Design review: a nanobody against a Ruminococcus polymorphic toxin type 50 domain protein

The target is a polymorphic toxin type 50 domain-containing protein from Ruminococcus, and the sequence here may be only one domain of it. All structures in this review are computed, and every reported effect rests on how a structure prediction model scores the interface; nothing has been measured.

Target sequence: MPEKISGKSLISGADSGIIRDERIVNAVSAGEISLKLNPEKQNAHILSAPGYDPAENKSYFTISLEEIQEIVNQYYGTGEVTIGRNGIKNAKEYITVPYDLGVCVTKSGEILGKTNRFRVHYSKSRTHAVPAKKEEQE

The site combines several kinds of surface. A helix presents E67, Q74 and Y75. Beside it lie a loop with S16, I18 and D21, a turn with G77, T78 and G79, and a stretch running from T96 through V97 and P98 to Y99. The site therefore offers greasy and aromatic patches, acidic side chains, and exposed backbone that can take part in hydrogen bonds.

The binder is a nanobody, a single antibody domain that binds mainly through three loops, CDR1, CDR2 and CDR3. Its residues are numbered sequentially along the chain, not by an antibody scheme.

Starting binder sequence: QVQLVETGGGLVQAGGSLRLSCATSGFTVSSYIMGWYRQAPGKERELVASIRPSGITDYADSVKGRFTISRDNAKNTISLEMNSLKPDDTAVYYCNIVILTPRRKPNWGQGTQVTVSS

In silico complex, binder last:
């Protein structure tokens, strides 16, 4: 059993038939990005977390860090992946779930509403997710 | 290899009840957001109920209060109890892992037909 990812069973071999973006899968396996949410970065986007400051006008999750982590573990590589000029190390991925999980807020503090969509900001050690506007079509 | 087998459909009078079952293999249902979809003729497949690994459930407005999704971890099955059925509930019902992000859909089973006569 591969034990390189201590405390995580993300790669248990139970392939549910989910087709994942190979670039993301390979980058995770190679240690170039991590699925593990960085608590400090993530708490700034969780309404109930001690790191959330409403004066910063950040979009926020209404679910816990643990639930966000479960969703990321399940859905990584299944969404819309964007790889910019900095390469896979800073890949982003939009993921949609079947329930509202957060609220979008503009830089000026306008509350845009509930959302079931979020964006993962991949990193080697500071991966985090941010609620994103719903798509006009599913 | 993932397999999904839906059963329990049939013909029922309006106001009646049915219980659908989804036998799965190749993955652990409690590890994923699982859901029931339905597809009426000429319409898109739509998600009507889902259950999270935590056990929290979510429903489409059109079925809320009438349908109940449940999971049996020991049998690795998902069920849908449908009460107060209406002709508009007529469709083929499918279970699956819920993937709403575009173009990453899992394999579908054959589904089970539910027909509600008025």
């Amino acid at each position: 059993m591969p034990e390189k990812i201590s405390g995580k069973s993300l790669i248990s071999g139970a392939d549910s038939g989910i087709i994942r973006d190979e670039r993301i899968v390979n980058a995770v396996s190679a240690g170039e990005i991590s699925l593990k949410l960085n608590p400090e970065k993530q708490n700034a986007h969780i309404l109930s977390a001690p790191g959330y400051d409403p004066a910063e006008n950040k979009s926020y999750f209404t679910i816990s860090l643990e639930e966000i982590q479960e969703i990321v573990n399940q859905y990584y590589g299944t969404g819309e992946v964007t790889i910019g000029r900095n390469g896979i190390k800073n890949a982003k991925e939009y993921i949609t779930v079947p329930y509202d999980l957060g609220v979008c807020v503009t830089k000026s503090g306008e509350i845009l509403g509930k959302t079931n969509r979020f964006r993962v900001h991949y990193s080697k050690s500071r991966t985090h997710a941010v609620p994103a506007k719903k798509e006009e079509q599913e | 290899q993932v397999q999904l087998v839906e059963t329990g459909g049939g013909l029922v009078q309006a106001g009646g009840s049915l219980r659908l079952s989804c036998a799965t293999s190749g993955f652990t249902v409690s590890s994923y957001i699982m859901g029931w979809y339905r597809q009426a003729p000429g319409k898109e497949r739509e998600l009507v109920a889902s259950i999270r690994p935590s056990g929290i459930t979510d429903y489409a407005d059109s079925v809320k209060g009438r349908f109940t999704i449940s999971r049996d971890n020991a049998k690795n099955t998902i069920s849908l109890e449908m009460n107060s059925l209406k002709p508009d509930d007529t469709a083929v019902y499918y279970c699956n892992i819920v993937i709403l992000t575009p173009r990453r859909k899992p394999n579908w089973g054959q589904g089970t037909q539910v027909t509600v006569s008025s």

In the starting model, CDR1 places F27 and Y32 near S16, and the backbone of I33 hydrogen-bonds to Q74. In CDR2, R52 forms a salt bridge with E67 and lies against Y99. CDR3 supplies I97, V98, I99 and L100 as a largely greasy strip, followed by T101, whose side chain hydrogen-bonds to the backbone of T78, and R104, which pairs with D21. Each design below is compared with the best design so far, which at first is this starting binder.

The first design changes CDR2 at the edge of the interface: D58Y. Assessed with D58Y, the binder is predicted to underperform the best design so far. The original D58 is a small acidic residue resting against the target's Y99. Tyrosine could in principle stack on another aromatic ring, but the model finds no placement it trusts, so no new contact can be claimed. The likely problem is bulk, since tyrosine is much larger than aspartate. The starting binder stays in place.

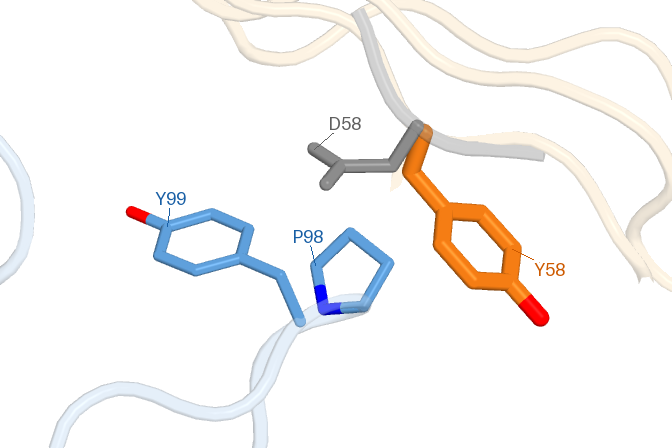
Close-up of D58Y laid onto the earlier design's pose, with the old side chain in gray, the new one in orange, and target residues P98 and Y99 in blue. Each close-up shows one of several predicted models, with close polar atoms joined by dashes; the discussion ignores those that don't recur across predictions.

The next design tries a gentler change at the same position, D58E. As long as D58E is included, the binder is predicted to underperform the best design so far. Glutamate keeps the negative charge and adds only a little length, yet the predicted pose again becomes uncertain. Charge alone evidently does not satisfy this position, and the shorter side chain may simply fit better beside Y99. D58 is kept.

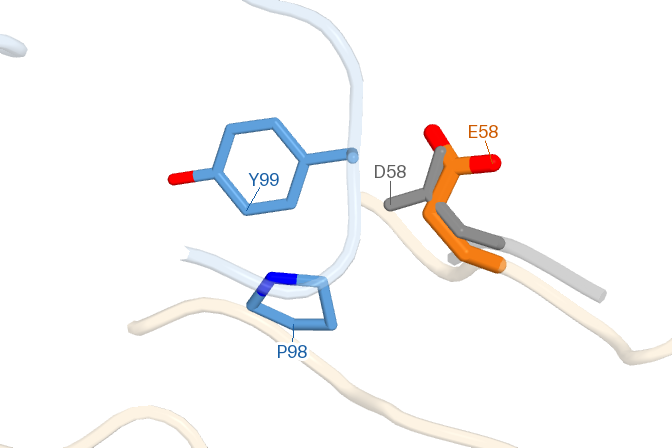
Close-up of D58E near target residues P98 and Y99.

In CDR1, the change is S31D. It is predicted to render the binder less potent at binding the target. S31 is a small polar residue that only grazes the target's Q74, so there is little contact to lose. The aspartate variant has no reliable pose, and the contacts do not explain the drop; a new negative charge with no clear partner is one possible cost. S31 remains.

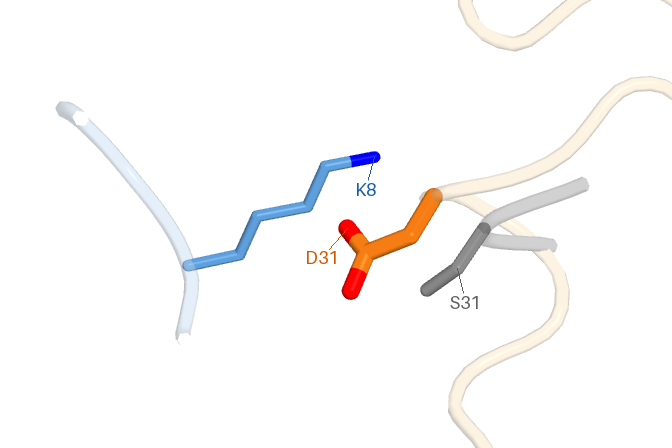
Close-up of S31D, with target residue K8 drawn.

Two positions along, the change is I33F. So here's the deal with the I33F variant: it is predicted to bind the target worse. I33 sits in the middle of the interface, with its side chain against the target's Y75 and P98 and its backbone hydrogen-bonded to Q74. Phenylalanine is still greasy, but larger, and the model cannot place it with confidence. Extra size in an already occupied spot is the plausible reason. I33 stays.

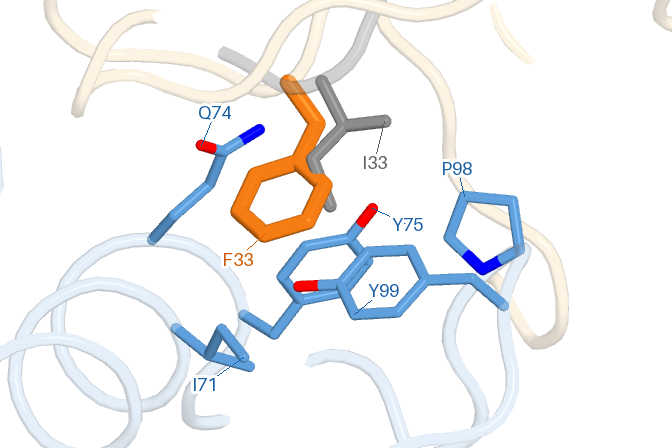
Close-up of I33F among target residues I71, Q74, Y75, P98 and Y99.

The following design pairs a CDR1 change with one late in CDR3: Y32N and P106R. Assessed together, they give a binder predicted to underperform the best design so far. Y32 lies across the target's S16, I18 and Q74, while P106 makes only slight contact with G17. Asparagine gives up the aromatic ring that covers I18, which may matter, but the arginine came with it and neither effect is isolated. The model offers no dependable pose, and neither change is carried forward.

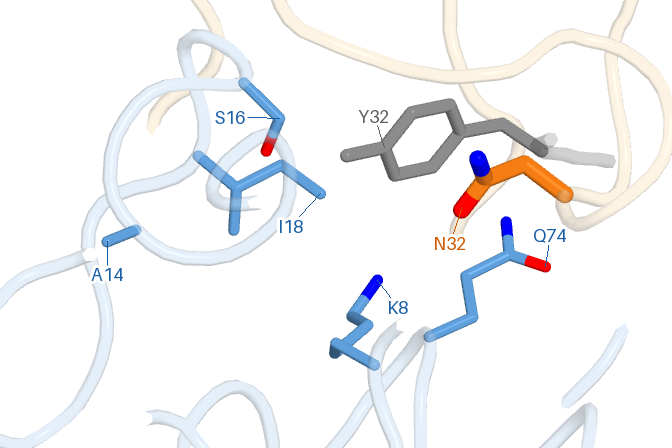
Close-up of Y32N, one of this design's two changes, near target residues K8, A14, S16, I18 and Q74.

In the greasy strip of CDR3, the change is I99N. As long as I99N is included, the binder is predicted to fall far behind the best design so far. I99 packs against the target's I18, one greasy side chain on another. Asparagine is polar and cannot replace that contact in kind, which probably contributes to the large loss, although the variant's own contacts remain unresolved. I99 is retained.

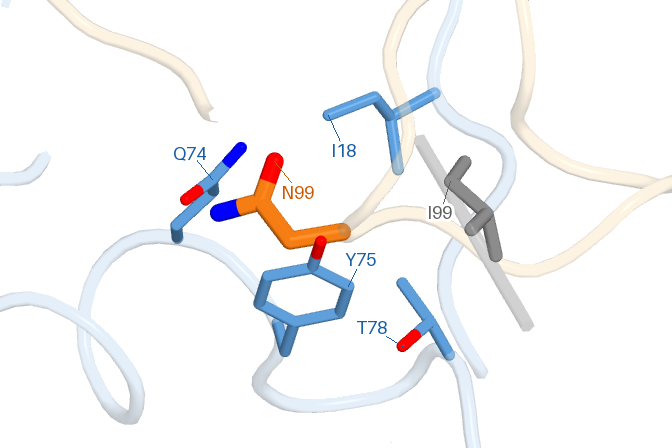
Close-up of I99N laid onto the earlier design's pose, near target residues I18, Q74, Y75 and T78.

Back in CDR1, the change is Y32F, this time alone. Y32F is predicted to render the binder less potent at binding the target. The change removes only a hydroxyl group and keeps the ring that covers S16, I18 and Q74. No hydrogen bond from that hydroxyl appears in the starting model, so the listed contacts do not explain the result, and the new pose is too uncertain to help. Y32 stays.

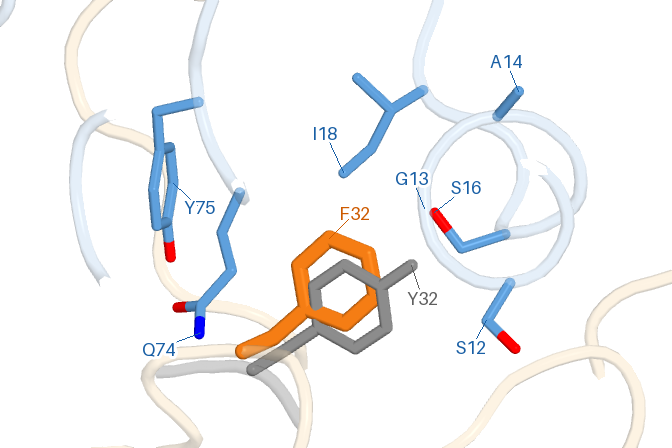
Close-up of Y32F near target residues S12, G13, A14, S16, I18, Q74 and Y75.

The change in the next design is V98I, in CDR3. So here's the deal with the V98I variant: it is predicted to bind the target worse. V98 packs on the target's P98, and its backbone hydrogen-bonds to Y75. Isoleucine has the same greasy character with one more carbon, and the model loses confidence in the arrangement. Even that small increase in size may be too much here. V98 is kept.

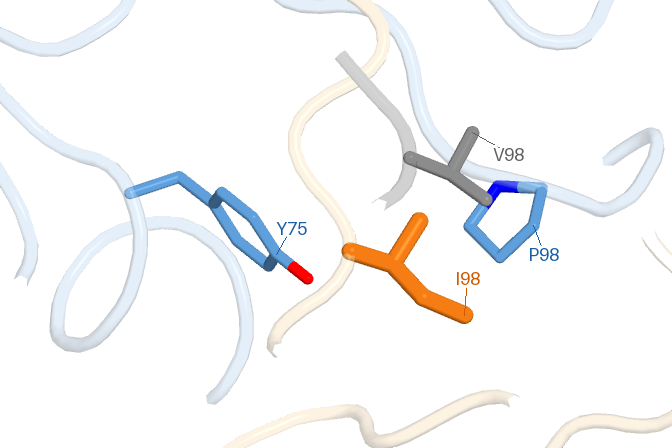
Close-up of V98I near target residues Y75 and P98.

One residue earlier in the same loop, the change is I97G. Assessed with I97G, the binder is predicted to underperform the best design so far. I97 lies against the target's S16 and I18, and glycine has no side chain with which to cover them. That lost greasy surface is the simplest explanation, though the variant's pose is not settled. I97 remains.

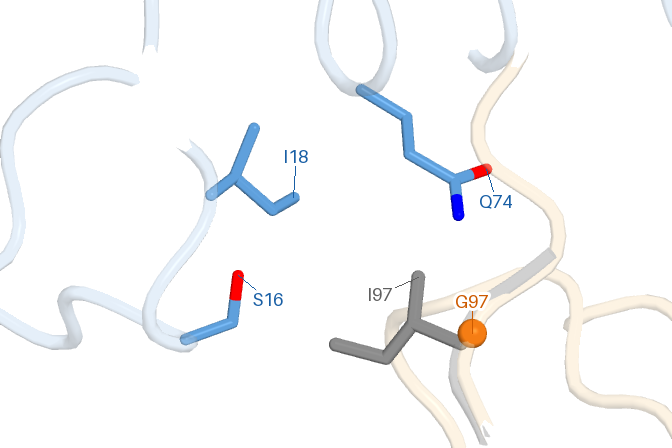
Close-up of I97G laid onto the earlier design's pose, near target residues S16, I18 and Q74.

The next design combines two conservative changes, I33V in CDR1 and I99L in CDR3. As long as I33V and I99L are included, the binder is predicted to fall far short of the best design so far. Valine trims I33, which contacts Y75 and P98, while leucine reshapes I99 where it meets I18. Both stay greasy, so polarity is not the issue; shape may be, but the pair does not show which change does the harm. The starting binder is still the reference.

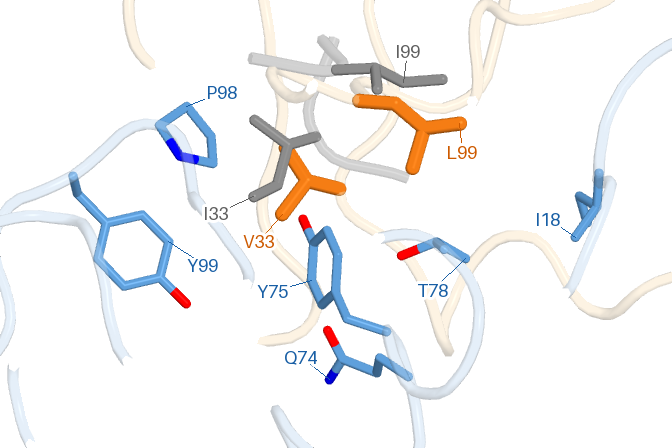
Close-up of I33V and I99L near target residues I18, Q74, Y75, T78, P98 and Y99.

In CDR2, the change is P53I. It is predicted to render the binder far more potent at binding the target. P53 merely brushes the target's E70, whereas isoleucine packs against it. The whole pose also shifts: the backbone of G26 gains a hydrogen bond to S16, Y32 packs on Y75, and the I33 backbone now bonds to Y75. In exchange, R104 loses its salt bridge with D21 and its packing on T78. A larger greasy side chain at position 53 probably anchors CDR2 better, though the shift makes it hard to divide the gain. P53I is carried forward in the new best design so far.

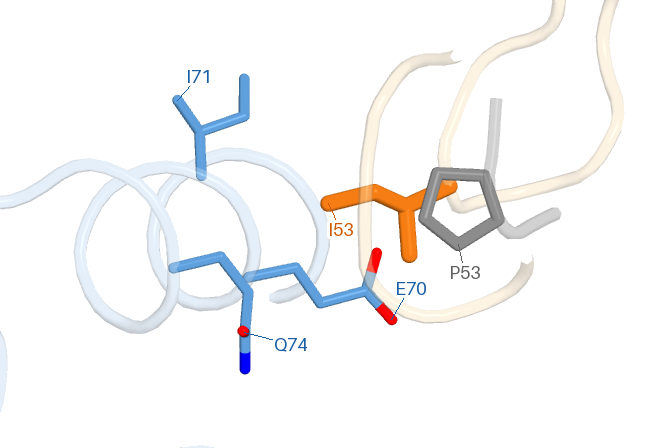
Close-up of P53I near target residues E70, I71 and Q74.

The neighboring CDR2 position is changed next, R52Y. So here's the deal with the R52Y variant: it is predicted to bind the target far worse. R52 does two jobs, forming a salt bridge with the target's E67 and packing on Y99. Tyrosine might still meet Y99, but it has no positive charge to pair with E67, and the loss of that pairing is the likely cost. No trustworthy pose emerges. R52 stays, alongside I53.

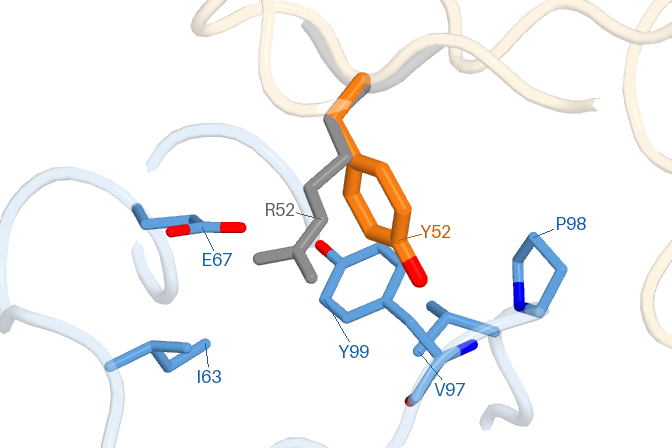
Close-up of R52Y laid onto the earlier design's pose, near target residues I63, E67, V97, P98 and Y99.

Position 99 in CDR3 is revisited with I99G. Assessed with I99G, the binder is predicted to outperform the best design so far. In the shifted pose, I99 packs on the target's I18 and Y75; glycine leaves only a light touch on Y75, I95 and T96. The gains are in CDR1, where F27 packs on I18, the T28 backbone hydrogen-bonds to D15, and G26 moves its backbone bond from S16 to G17. V2 and I97 give up contacts in return. Removing the side chain may make room for CDR1 to settle closer. I99G joins P53I in the new best design so far.

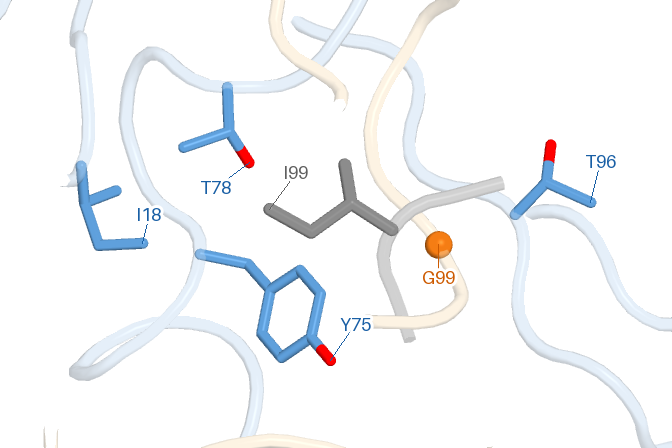
Close-up of I99G near target residues I18, Y75, T78 and T96.

The next design changes adjacent CDR3 residues, L100R and T101V. As long as L100R and T101V are included, the binder is predicted to fall far behind the best design so far. L100 packs on the target's Y75 and T78. T101 packs on G79 and E80 and hydrogen-bonds to T78 through both its backbone and its side chain. Valine cannot make the side-chain bond, and arginine puts a charge where a greasy residue was. Either could hurt, but the pair cannot separate them, and the pose is unclear. Both original residues are kept.

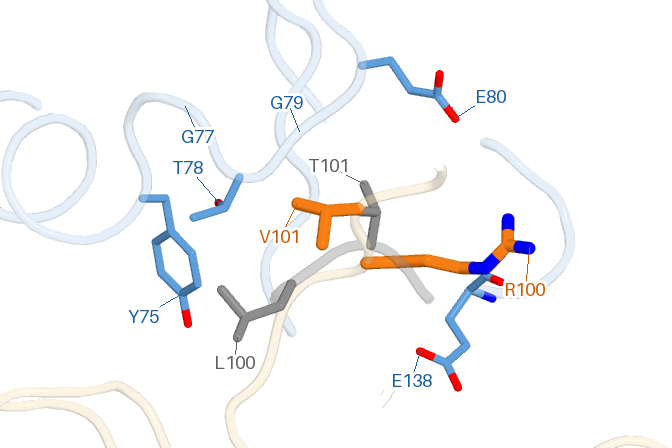
Close-up of T101V and L100R near target residues Y75, G77, T78, G79, E80 and E138.

Two CDR2 changes come together in the following design, S54I and D58Y. They are predicted to render the binder far less potent at binding the target. S54 only skims the target's E70, and D58 now has just a slight contact with Y99. D58Y also lowered the prediction when tried alone on the starting binder, so it may contribute here, but the share due to S54I is unknown. With no firm pose, the contacts cannot settle it. Neither change is kept.

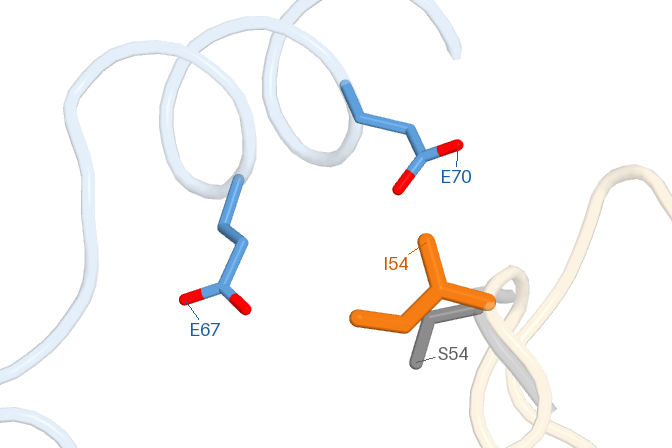
Close-up of S54I, one of this design's two changes, laid onto the earlier design's pose near target residues E67 and E70.

Y32F returns in the next design, now joined by L100F. So here's the deal with the Y32F and L100F variant: it is predicted to bind the target better. Y32 had packed on D15, I18, Q74 and Y75 and hydrogen-bonded to R20. Phenylalanine has no hydroxyl, so that bond goes, along with the D15 contact, while the other packing remains. F100 keeps L100's contacts with Y75 and T78 and adds I18. The extra aromatic surface at position 100 may outweigh the lost bond, but the two changes are not separated. Both are carried forward with P53I and I99G.

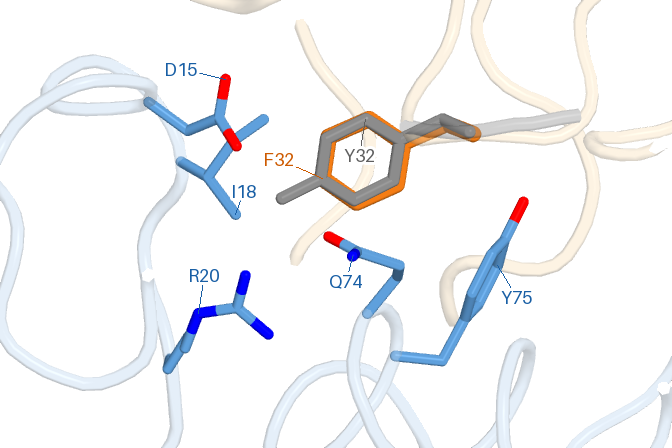
Close-up of Y32F, one of this design's two changes, near target residues D15, I18, R20, Q74 and Y75.

Position 53 is changed again, this time with I53R. Assessed with I53R, the binder is predicted to underperform the best design so far by a wide margin. I53 packs on the target's E70, I71 and Q74. Arginine might be expected to pair with the acidic E70, yet in the shifted pose it keeps only Q74. The lost greasy contact with I71 is a reasonable explanation. I53 stays.

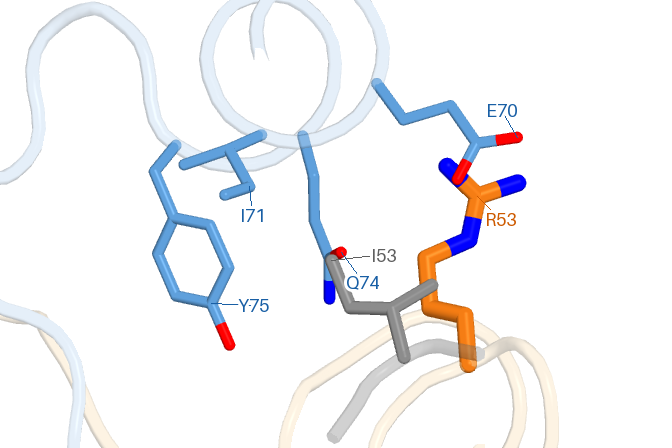
Close-up of I53R near target residues E70, I71, Q74 and Y75.

The overall best design therefore carries P53I, I99G, Y32F and L100F, and it is predicted to bind far better than the starting binder.

Final binder sequence: QVQLVETGGGLVQAGGSLRLSCATSGFTVSSFIMGWYRQAPGKERELVASIRISGITDYADSVKGRFTISRDNAKNTISLEMNSLKPDDTAVYYCNIVGFTPRRKPNWGQGTQVTVSS

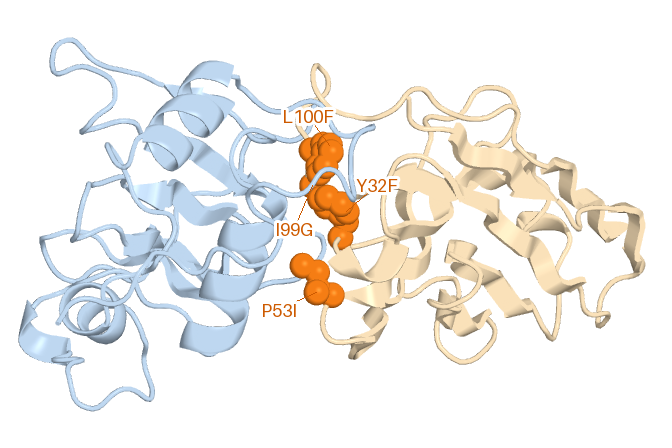
The whole final complex, with the target in pale blue, the binder in pale orange, and the side chains that differ from the start as orange spheres.

For this target, the predictions favor a binder that covers the greasy and aromatic patch around I18, I71, Y75 and P98 while keeping a few well-placed polar contacts. In CDR2, position 53 wants a greasy side chain: isoleucine is favored over both proline and arginine. Position 52 wants arginine, which pairs with E67 and rests on Y99, and position 58 is best left as aspartate, since neither a longer acid nor a tyrosine helps.

In CDR1, I33 is worth keeping for its packing and its backbone bond to Y75. An aromatic residue suits position 32, but phenylalanine is favored only in the later design that also has L100F. In CDR3, V98 is best left alone and position 99 favors glycine once I53 is present. Position 100 appears to suit a greasy or aromatic residue, and T101 is worth keeping for its bonds to T78, though both lessons rest on paired changes. R104 again pairs with D21 in the final model, but was never varied.

The main things to avoid are extra bulk at positions 33, 58 and 98, loss of the charge at 52, and a charged residue in place of the greasy one at 53. Small changes are not automatically safe here, and a change that fails in one design may deserve another try after the pose has shifted.